# Fitting a minibinder to a helical face of a TerB family protein

This site on a TerB family tellurite resistance protein poses a problem of mixed chemistry: leucines and isoleucines share a largely helical surface with lysines and an aspartate. A binder has to cover nonpolar side chains while accommodating charged neighbours that are costly to take out of water.

Target sequence: MKTQEDIIIDFYQNLGKLFYAIAATDKKVHPAEVTKLQELVEKYWLDVSVIEDVHYKDGANKIVLFFQTLNNEGKLSAKTCFKDFVTYKNENKHLFTDNLKRLIIKTATEMAHAFSGLNKSELIVLAKLDIELKNI

Starting minibinder, 80 residues: MTIAERYVAERFESRLSAADELKKAGITSEQIIDFALSLGIPAFKNAVRKDPDLSDEELKEVIAIIDSPEYHERFKKAIQ

Backbone model:
């Protein structure tokens, strides 16, 4: 049986998968994209409660840590990471409050533009994410 | 064509190609248009504002084109 901490860690690790999928969609992840993710996590995610009245600050830092793990290992494709996120979302719909969905879209959008502006592949992933989060 | 017009035109084809791939995935034209108006175009404008290769004047011209009714209608017609 999962603890509340395990649930929060899983949620943040799956956000790391999502943001990796966006950053790596048709190119290598540039160091500037890692720096941008760190800034976005500090800006939007440090004070977020995934489970009401439960704060786990180290959980938000897991977003960057897991993103970096995926980037360093290079074993999972962007496509696989996005598919895994969608599967996680469908199995855990109750966690995706309106507030969290807004923050996810905002972070994803800013991540997609971090290095060189919005290209075709980033636009497609962002559109798919928006549609998936509206299907909850 | 001005620099701003060329900048937008070069990126217009990529946006249409993305829409075609979304259609192939079973996403409707209505969903694609809704995404484009609510999020896709705003995101493009934010990327333009951060582009270091544009002068302040070029930036204003690019944004004006993207905000124009002509650009929006052309995009909608192309998606169907």
């Amino acid at each position: 049986m999962k603890t509340q901490e395990d649930i929060i860690i899983d949620f943040y690790q799956n956000l790391g998968k999502l943001f990796y999928a966006i950053a790596a969609t048709d190119k290598k992840v540039h160091p500037a994209e890692v720096t941008k993710l760190q800034e976005l996590v500090e800006k939007y995610w440090l004070d977020v409660s995934v489970i009401e009245d439960v704060h786990y600050k180290d959980g938000a830092n897991k977003i960057v840590l897991f993103f970096q793990t995926l980037n360093n290992e290079g074993k999972l494709s962007a496509k696989t990471c996005f598919k895994d996120f969608v599967t996680y979302k469908n199995e855990n719909k109750h966690l995706f409050t309106d507030n969290l969905k807004r923050l996810i879209i905002k972070t994803a959008t800013e991540m997609a533009h971090a290095f060189s502006g919005l290209n075709k592949s980033e636009l497609i992933v962002l559109a798919k994410l928006d549609i998936e989060l509206k299907n909850i | 064509m001005t620099i701003a017009e060329r900048y937008v035109a070069e990126r217009f084809e990529s946006r249409l190609s993305a829409a075609d791939e979304l259609k192939k995935a079973g996403i409707t034209s209505e969903q694609i248009i809704d995404f484009a108006l609510s999020l896709g175009i705003p995101a493009f404008k934010n990327a333009v504002r951060k582009d270091p290769d544009l002068s302040d004047e070029e930036l204003k011209e690019v944004i004006a084109i993207i905000d124009s009714p002509e650009y929006h209608e052309r995009f909608k017609k192309a998606i169907q």

All structures and binding outcomes here are computer predictions, with nothing measured.

At the start, the binder's first helix lays Ala18 and Leu22 along the target stretch from Leu123 to Lys128, while binder Ser17 and Glu21 engage target Lys120. From the second helix, binder Phe35 rests on target Leu126, Ala127 and Asp130, and binder Leu39 meets target Ile105 and Asp130. Every swap is made in the binder, on the best design so far, and is judged against that design.

## The first helix and the target's lysines

All told, the E21K and A25E variant is predicted to bind the target far more strongly. Binder position 21 gives up its salt bridge and packing with target Lys120 but still leans on target Ile124. Binder Glu25 forms a salt bridge with target Lys128, where alanine had no lasting contact. The new charge pair plausibly outweighs the lost one, although neither swap is tested alone. Both are carried forward.

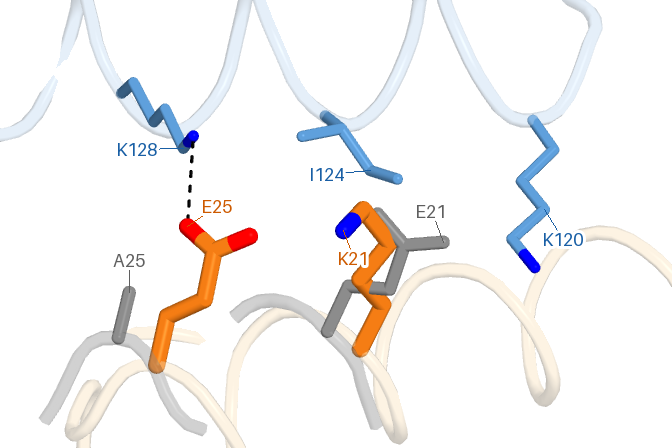
E21K and A25E beside target Lys120, Ile124 and Lys128, with old side chains in gray, new ones in orange and target residues in blue. Here and below, any dashes link polar atoms that lie close in one sampled model; the text goes by what most predictions agree on, which may be fewer bonds.

## The second helix and its neighbours

The binder bearing F35L falls far short of the best design so far in predicted binding. The ring of binder Phe35 spans target Leu126, Ala127 and Asp130, and with leucine there the binder has no reliable placement. Leucine is also nonpolar, so the size or flatness of the ring probably matters. Phe35 stays.

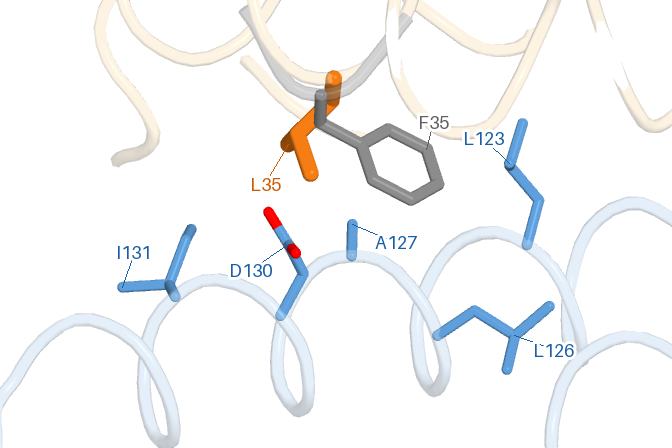
F35L among target Leu123, Leu126, Ala127, Asp130 and Ile131.

If we introduce R15L and F35Y, we see much looser binding in the prediction. Binder Tyr35 keeps the same target partners as phenylalanine, but binder Leu15 only grazes target Leu123, on which arginine rested. Binder Ala18 also loses target Ile124. The shorter reach at position 15 or the cost of burying a hydroxyl at position 35 could be responsible, and neither swap is kept.

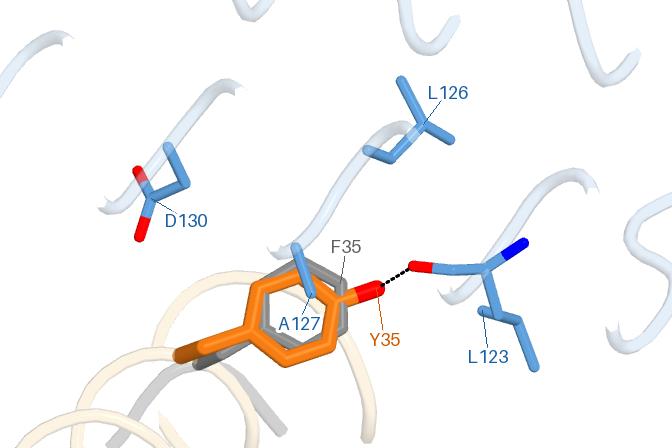
F35Y against target Leu123, Leu126, Ala127 and Asp130.

With E25Y, F44Y and A47D, the computed affinity for the target falls sharply. Tyrosine cannot replace the salt bridge from binder Glu25 to target Lys128. Before the swaps, binder Phe44 merely brushes target Leu118, as binder Ala47 does target His113 and Gly117. The lost charge pair is a reasonable suspect, but the new complex is too uncertain to separate the causes, and all three are dropped.

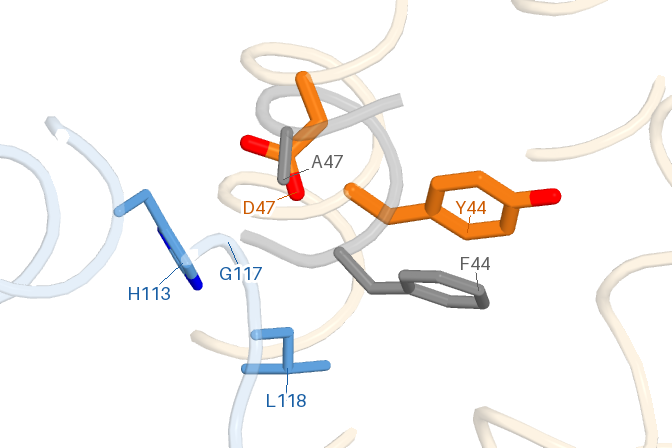
A47D and F44Y near target His113, Gly117 and Leu118.

The F35Y and K50F variant is, all told, expected to bind far more weakly. Binder Lys50 has no regular target partner to lose, whereas binder Phe35 lies in the middle of the interface. No dependable structure emerges, and the pair is discarded. Tyrosine at position 35 has now accompanied two large losses, which suggests, without isolating it, that the hydroxyl fits poorly near target Leu126 and Ala127.

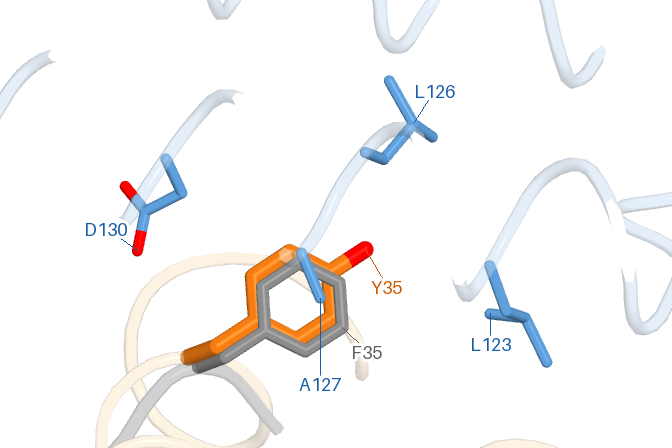
F35Y with target Leu123, Leu126, Ala127 and Asp130.

## Across both contact helices

The binder bearing A18L, K21E and L39F underperforms the best design so far by a wide margin in modelled binding. Binder Leu18 holds target Leu123 but loses Ile124, and binder Phe39 trades target Ile105 for Thr109 and Leu126. Binder Glu21 touches target Ile124 without recovering its salt bridge. The whole binder shifts: its Ser17 stops packing against target Lys120, and its Glu25 replaces Leu22 against target Lys128. The added bulk may push the helices out of register, and the variant is set aside.

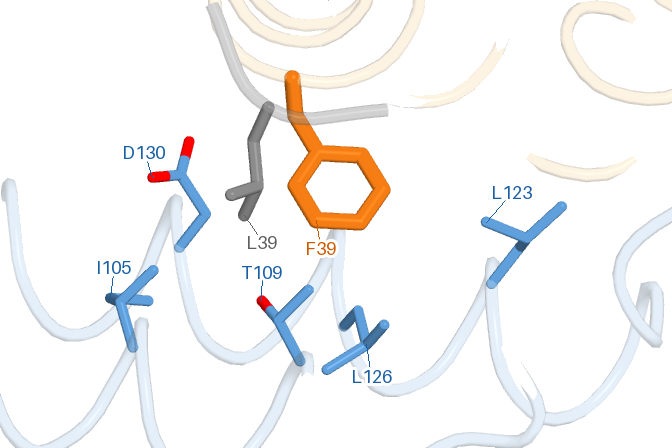
L39F among target Ile105, Thr109, Leu123, Leu126 and Asp130.

Introducing R15S, D34S and F35L gives much looser predicted binding. Serine is far shorter than the binder arginine that reached target Leu123. Removing binder Asp34 should ease repulsion from target Asp130, but it also sacrifices a salt bridge to target Lys134. The binder's position becomes uncertain, and since F35L is damaging alone, little can be learned about the serines. None is retained.

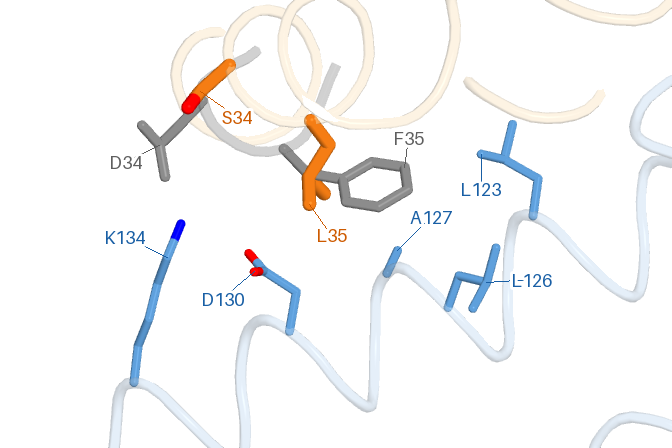
F35L and D34S near target Leu126, Ala127, Asp130 and Lys134.

With S17N and A47L, the modelled affinity drops steeply. Binder Ser17 hydrogen-bonds to target Lys120, and the longer asparagine may not reproduce that geometry. Leucine adds bulk where binder Ala47 skims target His113 and Gly117. Without a trustworthy model of the new complex, either explanation remains open, and both swaps are dropped.

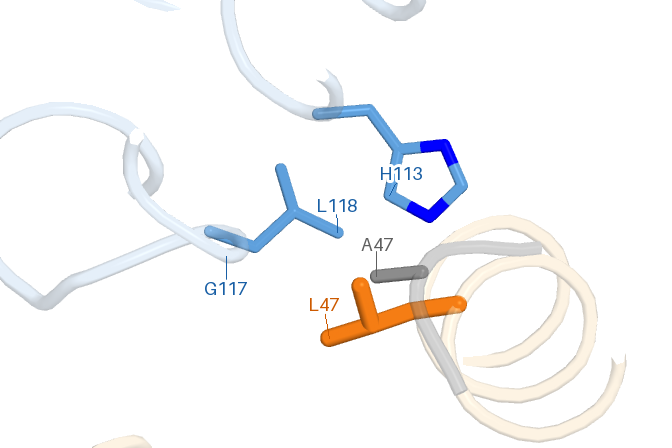
A47L beside target His113, Gly117 and Leu118.

Taken together, K21P, A43S and N46Y yield a variant predicted to bind far more weakly. Binder Pro21 contacts target Lys120 as well as Ile124, but the binder moves, taking its Ser17 off target Lys120 and putting its Glu25 on target Ile124 in place of its Ala18. Binder Ser43 just reaches target Phe115, and binder Tyr46 finds no stable partner. Proline lacks the backbone NH that a helix uses for hydrogen bonding, so a distorted first helix is a plausible cause. The variant is not kept.

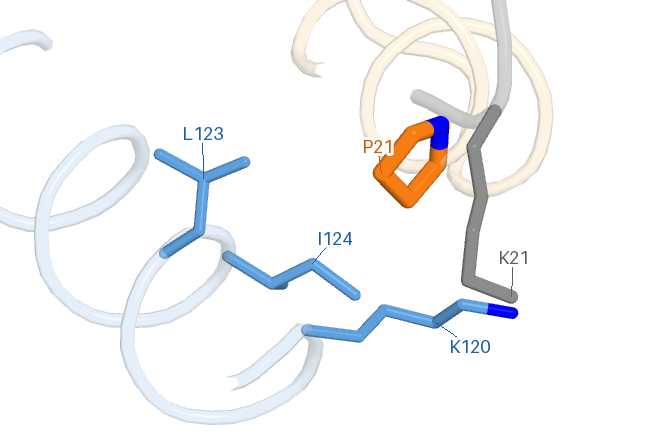
K21P near target Lys120, Leu123 and Ile124, with the old binder laid onto the new pose.

The binder bearing S17M and L39M trails the best design so far in predicted binding. Binder Met39 keeps target Ile105 and adds Leu126 and Asp130, while binder Met17 lies against target Lys120 without serine's hydrogen bond. The wider packing may fail to repay that lost bond, or the cost of ordering two flexible side chains. Ser17 and Leu39 stay in the binder.

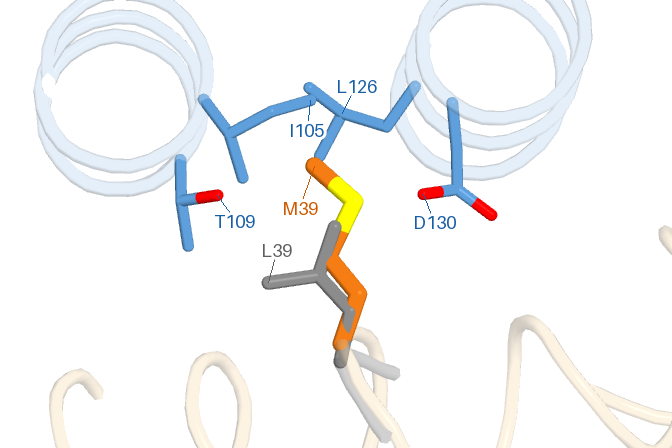
L39M among target Ile105, Thr109, Leu126 and Asp130.

If we introduce L39D, the computed binding becomes much looser. Binder Leu39 makes a nonpolar contact with target Ile105, and the aspartate version settles into no convincing arrangement. A carboxylate here would probably be partly shielded from water and close to the like charge of target Asp130. The swap is discarded.

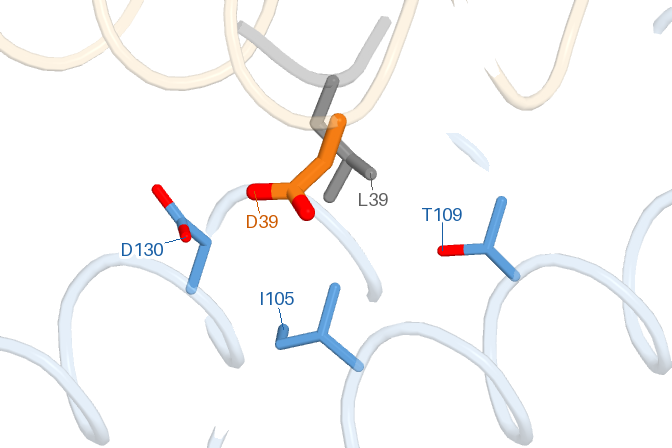
L39D near target Ile105, Thr109 and Asp130.

With L22I, the expected affinity falls a long way. Binder Leu22 nestles among target Ile124, Ala127 and Lys128, and with its isomer the complex is poorly defined. Isoleucine has the same volume but branches nearer the backbone and favors a helix less, so shape seems to count beyond hydrophobicity. Leucine is retained.

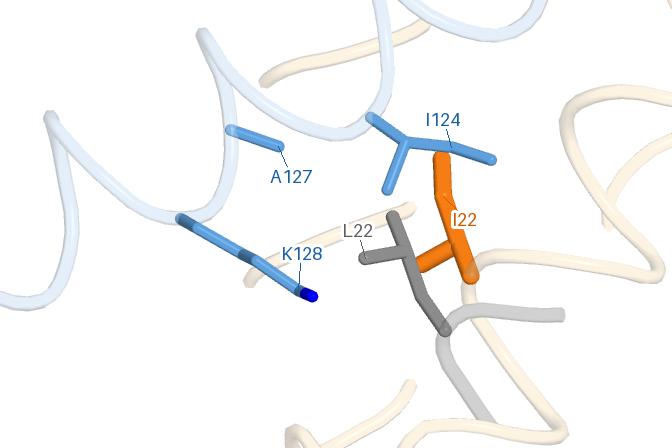
L22I against target Ile124, Ala127 and Lys128.

Overall, the Q31H and A43V variant is modelled as binding far more weakly. Beforehand, binder Gln31 rests on target Ile131, and binder Ala43 lightly touches target Thr109, His113 and Leu118. A rigid histidine ring may fit less well than glutamine, or valine may crowd a narrow gap, but the new structure is too doubtful to tell. Neither goes forward.

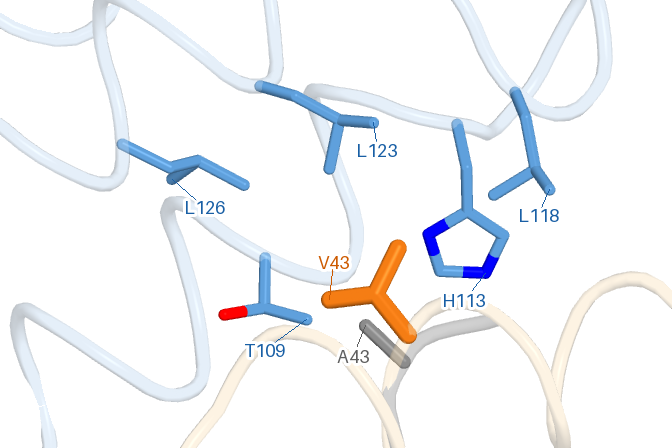
A43V near target Thr109, His113, Leu118, Leu123 and Leu126.

## Around target Lys120

The binder bearing K21D, K60A and D67S outperforms the best design so far in predicted binding. Binder Lys21 touched only target Ile124, whereas Asp21 also lies against target Lys120 and forms a salt bridge with it. Elsewhere, binder Ser38 gains a hydrogen bond to target Lys134. Positions 60 and 67, in the binder's third helix, make no sustained target contact before or after. The restored charge pair is therefore the likeliest explanation, though it is not isolated. All three swaps are carried forward.

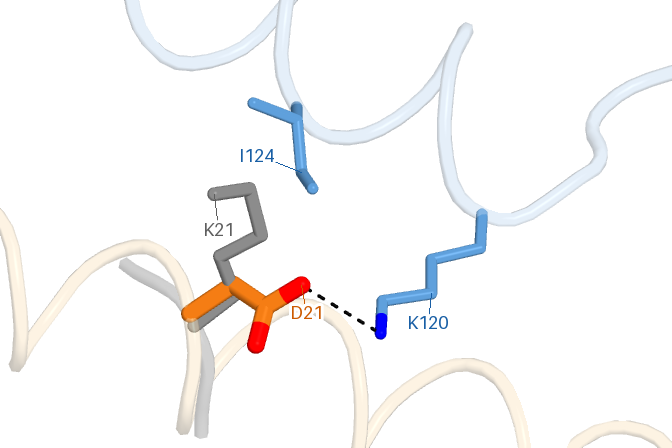
K21D beside target Lys120 and Ile124.

If we introduce S14M, we see tighter modelled binding. Binder Ser14 scarcely reaches target Lys120, while methionine lies against both that lysine and target Leu123. Binder Phe35 picks up target Leu123 too. The long, flexible side chain probably extends the nonpolar core, using the hydrocarbon stem of the lysine as a packing surface. Met14 is carried forward.

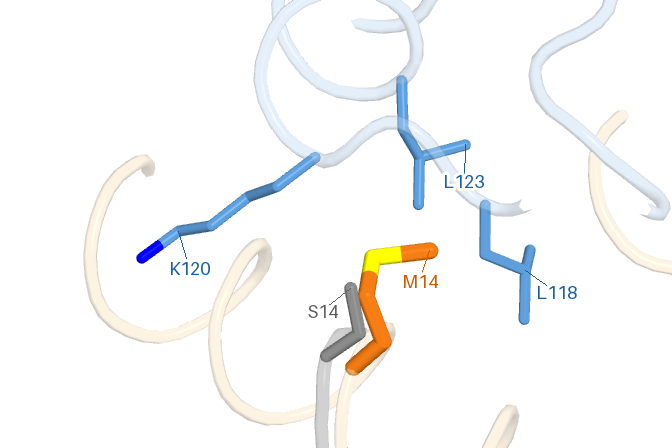
S14M near target Leu118, Lys120 and Leu123.

## The connecting loop and the rim

With I27D, the predicted affinity stays about where it was. This binder loop position contacts target Ile131 with either side chain. It may be exposed enough for a carboxylate to remain in water while the rest of the residue touches the target. With no clear gain, the binder keeps Ile27.

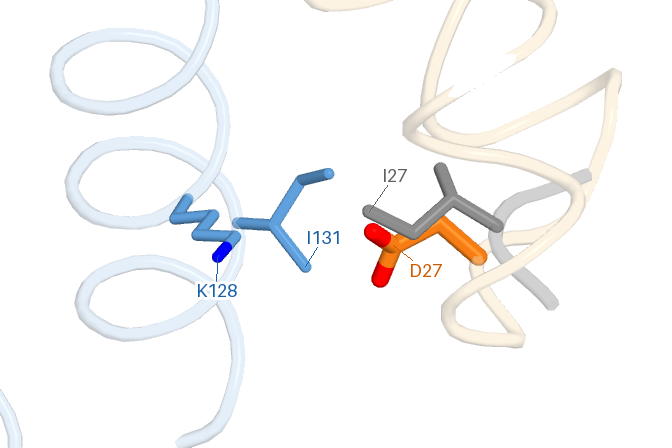
I27D beside target Lys128 and Ile131.

All told, the N46Q and R74A variant is expected to bind much as before. Neither binder position, in the second and fourth helices respectively, holds a lasting contact with the target in either form. That fits the flat result, and the swaps are not adopted.

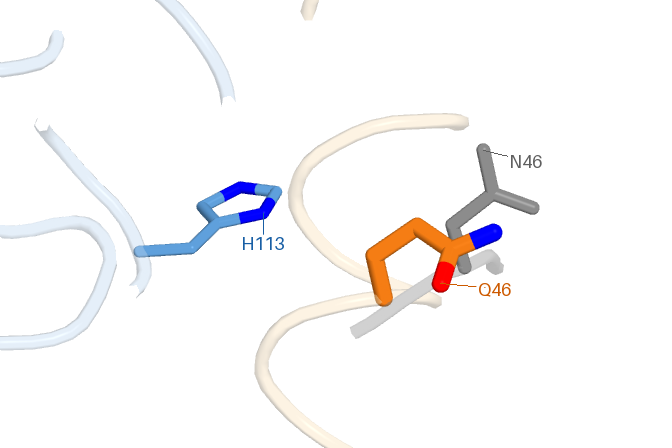
N46Q with target His113.

The binder bearing K24A and K50R performs about like the best design so far in computed binding. Binder position 24 has no consistent target partner as lysine or alanine. Binder Arg50 preserves the positive charge and only brushes target His113, apparently too lightly to matter. Neither swap is taken up.

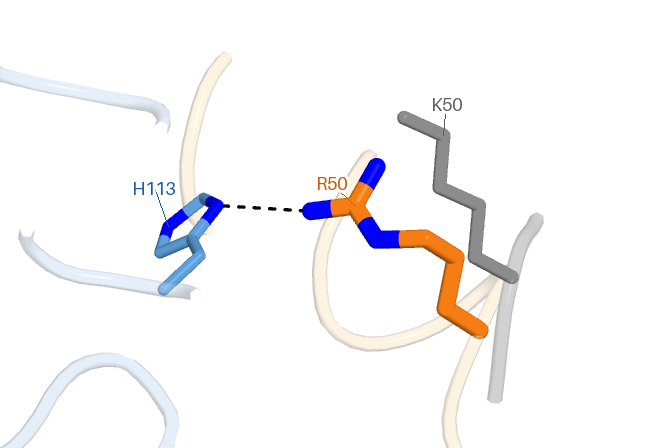
K50R with target His113.

## The first helix against the nonpolar patch

If we introduce Y7K, R11H and L22Y, the prediction is much looser binding. Binder Tyr22 keeps target Ile124 and Ala127 and hydrogen-bonds to the backbone of target Leu123, but loses target Lys128. Binder His11 gains target Leu118, while binder position 7 stays unengaged. Meanwhile, binder Ala18 comes off target Ile124 and binder Phe35 off target Leu123. The large ring may wedge apart the surrounding packing, though the other swaps could contribute. All three are dropped.

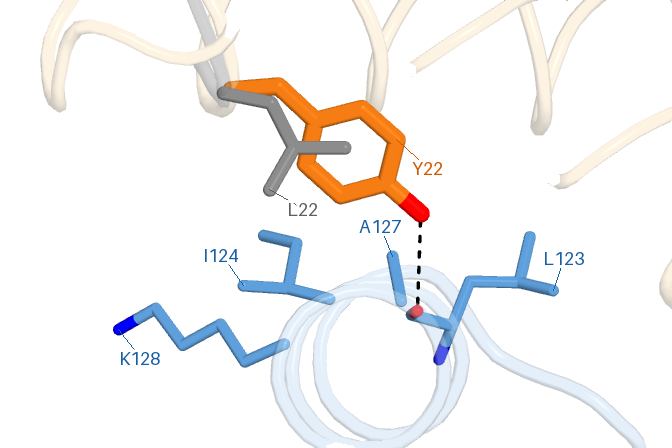
L22Y among target Leu123, Ile124, Ala127 and Lys128.

## The whole interface

The best design overall differs from the start by S14M, E21D, A25E, K60A and D67S. It is predicted to bind far more strongly than the starting binder, and its interface is modelled with confidence.

Final sequence: MTIAERYVAERFEMRLSAADDLKKEGITSEQIIDFALSLGIPAFKNAVRKDPDLSDEELAEVIAIISSPEYHERFKKAIQ

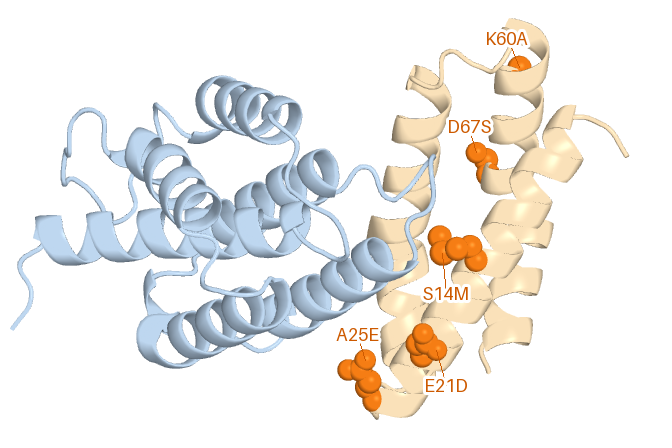
The final complex, with the target in pale blue, the binder in pale orange and the side chains that differ from the start as orange spheres.

The predictions favor a closely fitted nonpolar core. In the binder, that means phenylalanine at 35 over target Leu123, Leu126, Ala127 and Asp130, leucine at 22 among target Ile124, Ala127 and Lys128, and leucine at 39 against target Ile105. A long nonpolar side chain such as methionine at 14 extends the cover to target Lys120 and Leu123. Binder Arg15, Ala18 and Gln31 complete the packing, though none is tested alone.

Around this core, the favored design gives the target's lysines acidic or hydrogen-bonding partners: binder Ser17 and Asp21 for target Lys120, binder Glu25 for target Lys128, and binder Asp34 and Ser38 for target Lys134. The evidence for these pairs comes from combined swaps and modelled contacts. Binder positions 24, 27, 46, 50 and 74 each tolerate at least one change without a clear predicted gain.

The clearest things to avoid in the binder are leucine in place of the ring at 35, branching next to the backbone at 22 and a negative charge at 39. Combined swaps also argue against tyrosine at 22 or 35, extra bulk at 17 or 18, and proline within the first helix. A new contact is no guarantee of better predicted binding, and seems most useful when it leaves the neighbouring packing and hydrogen bonds intact.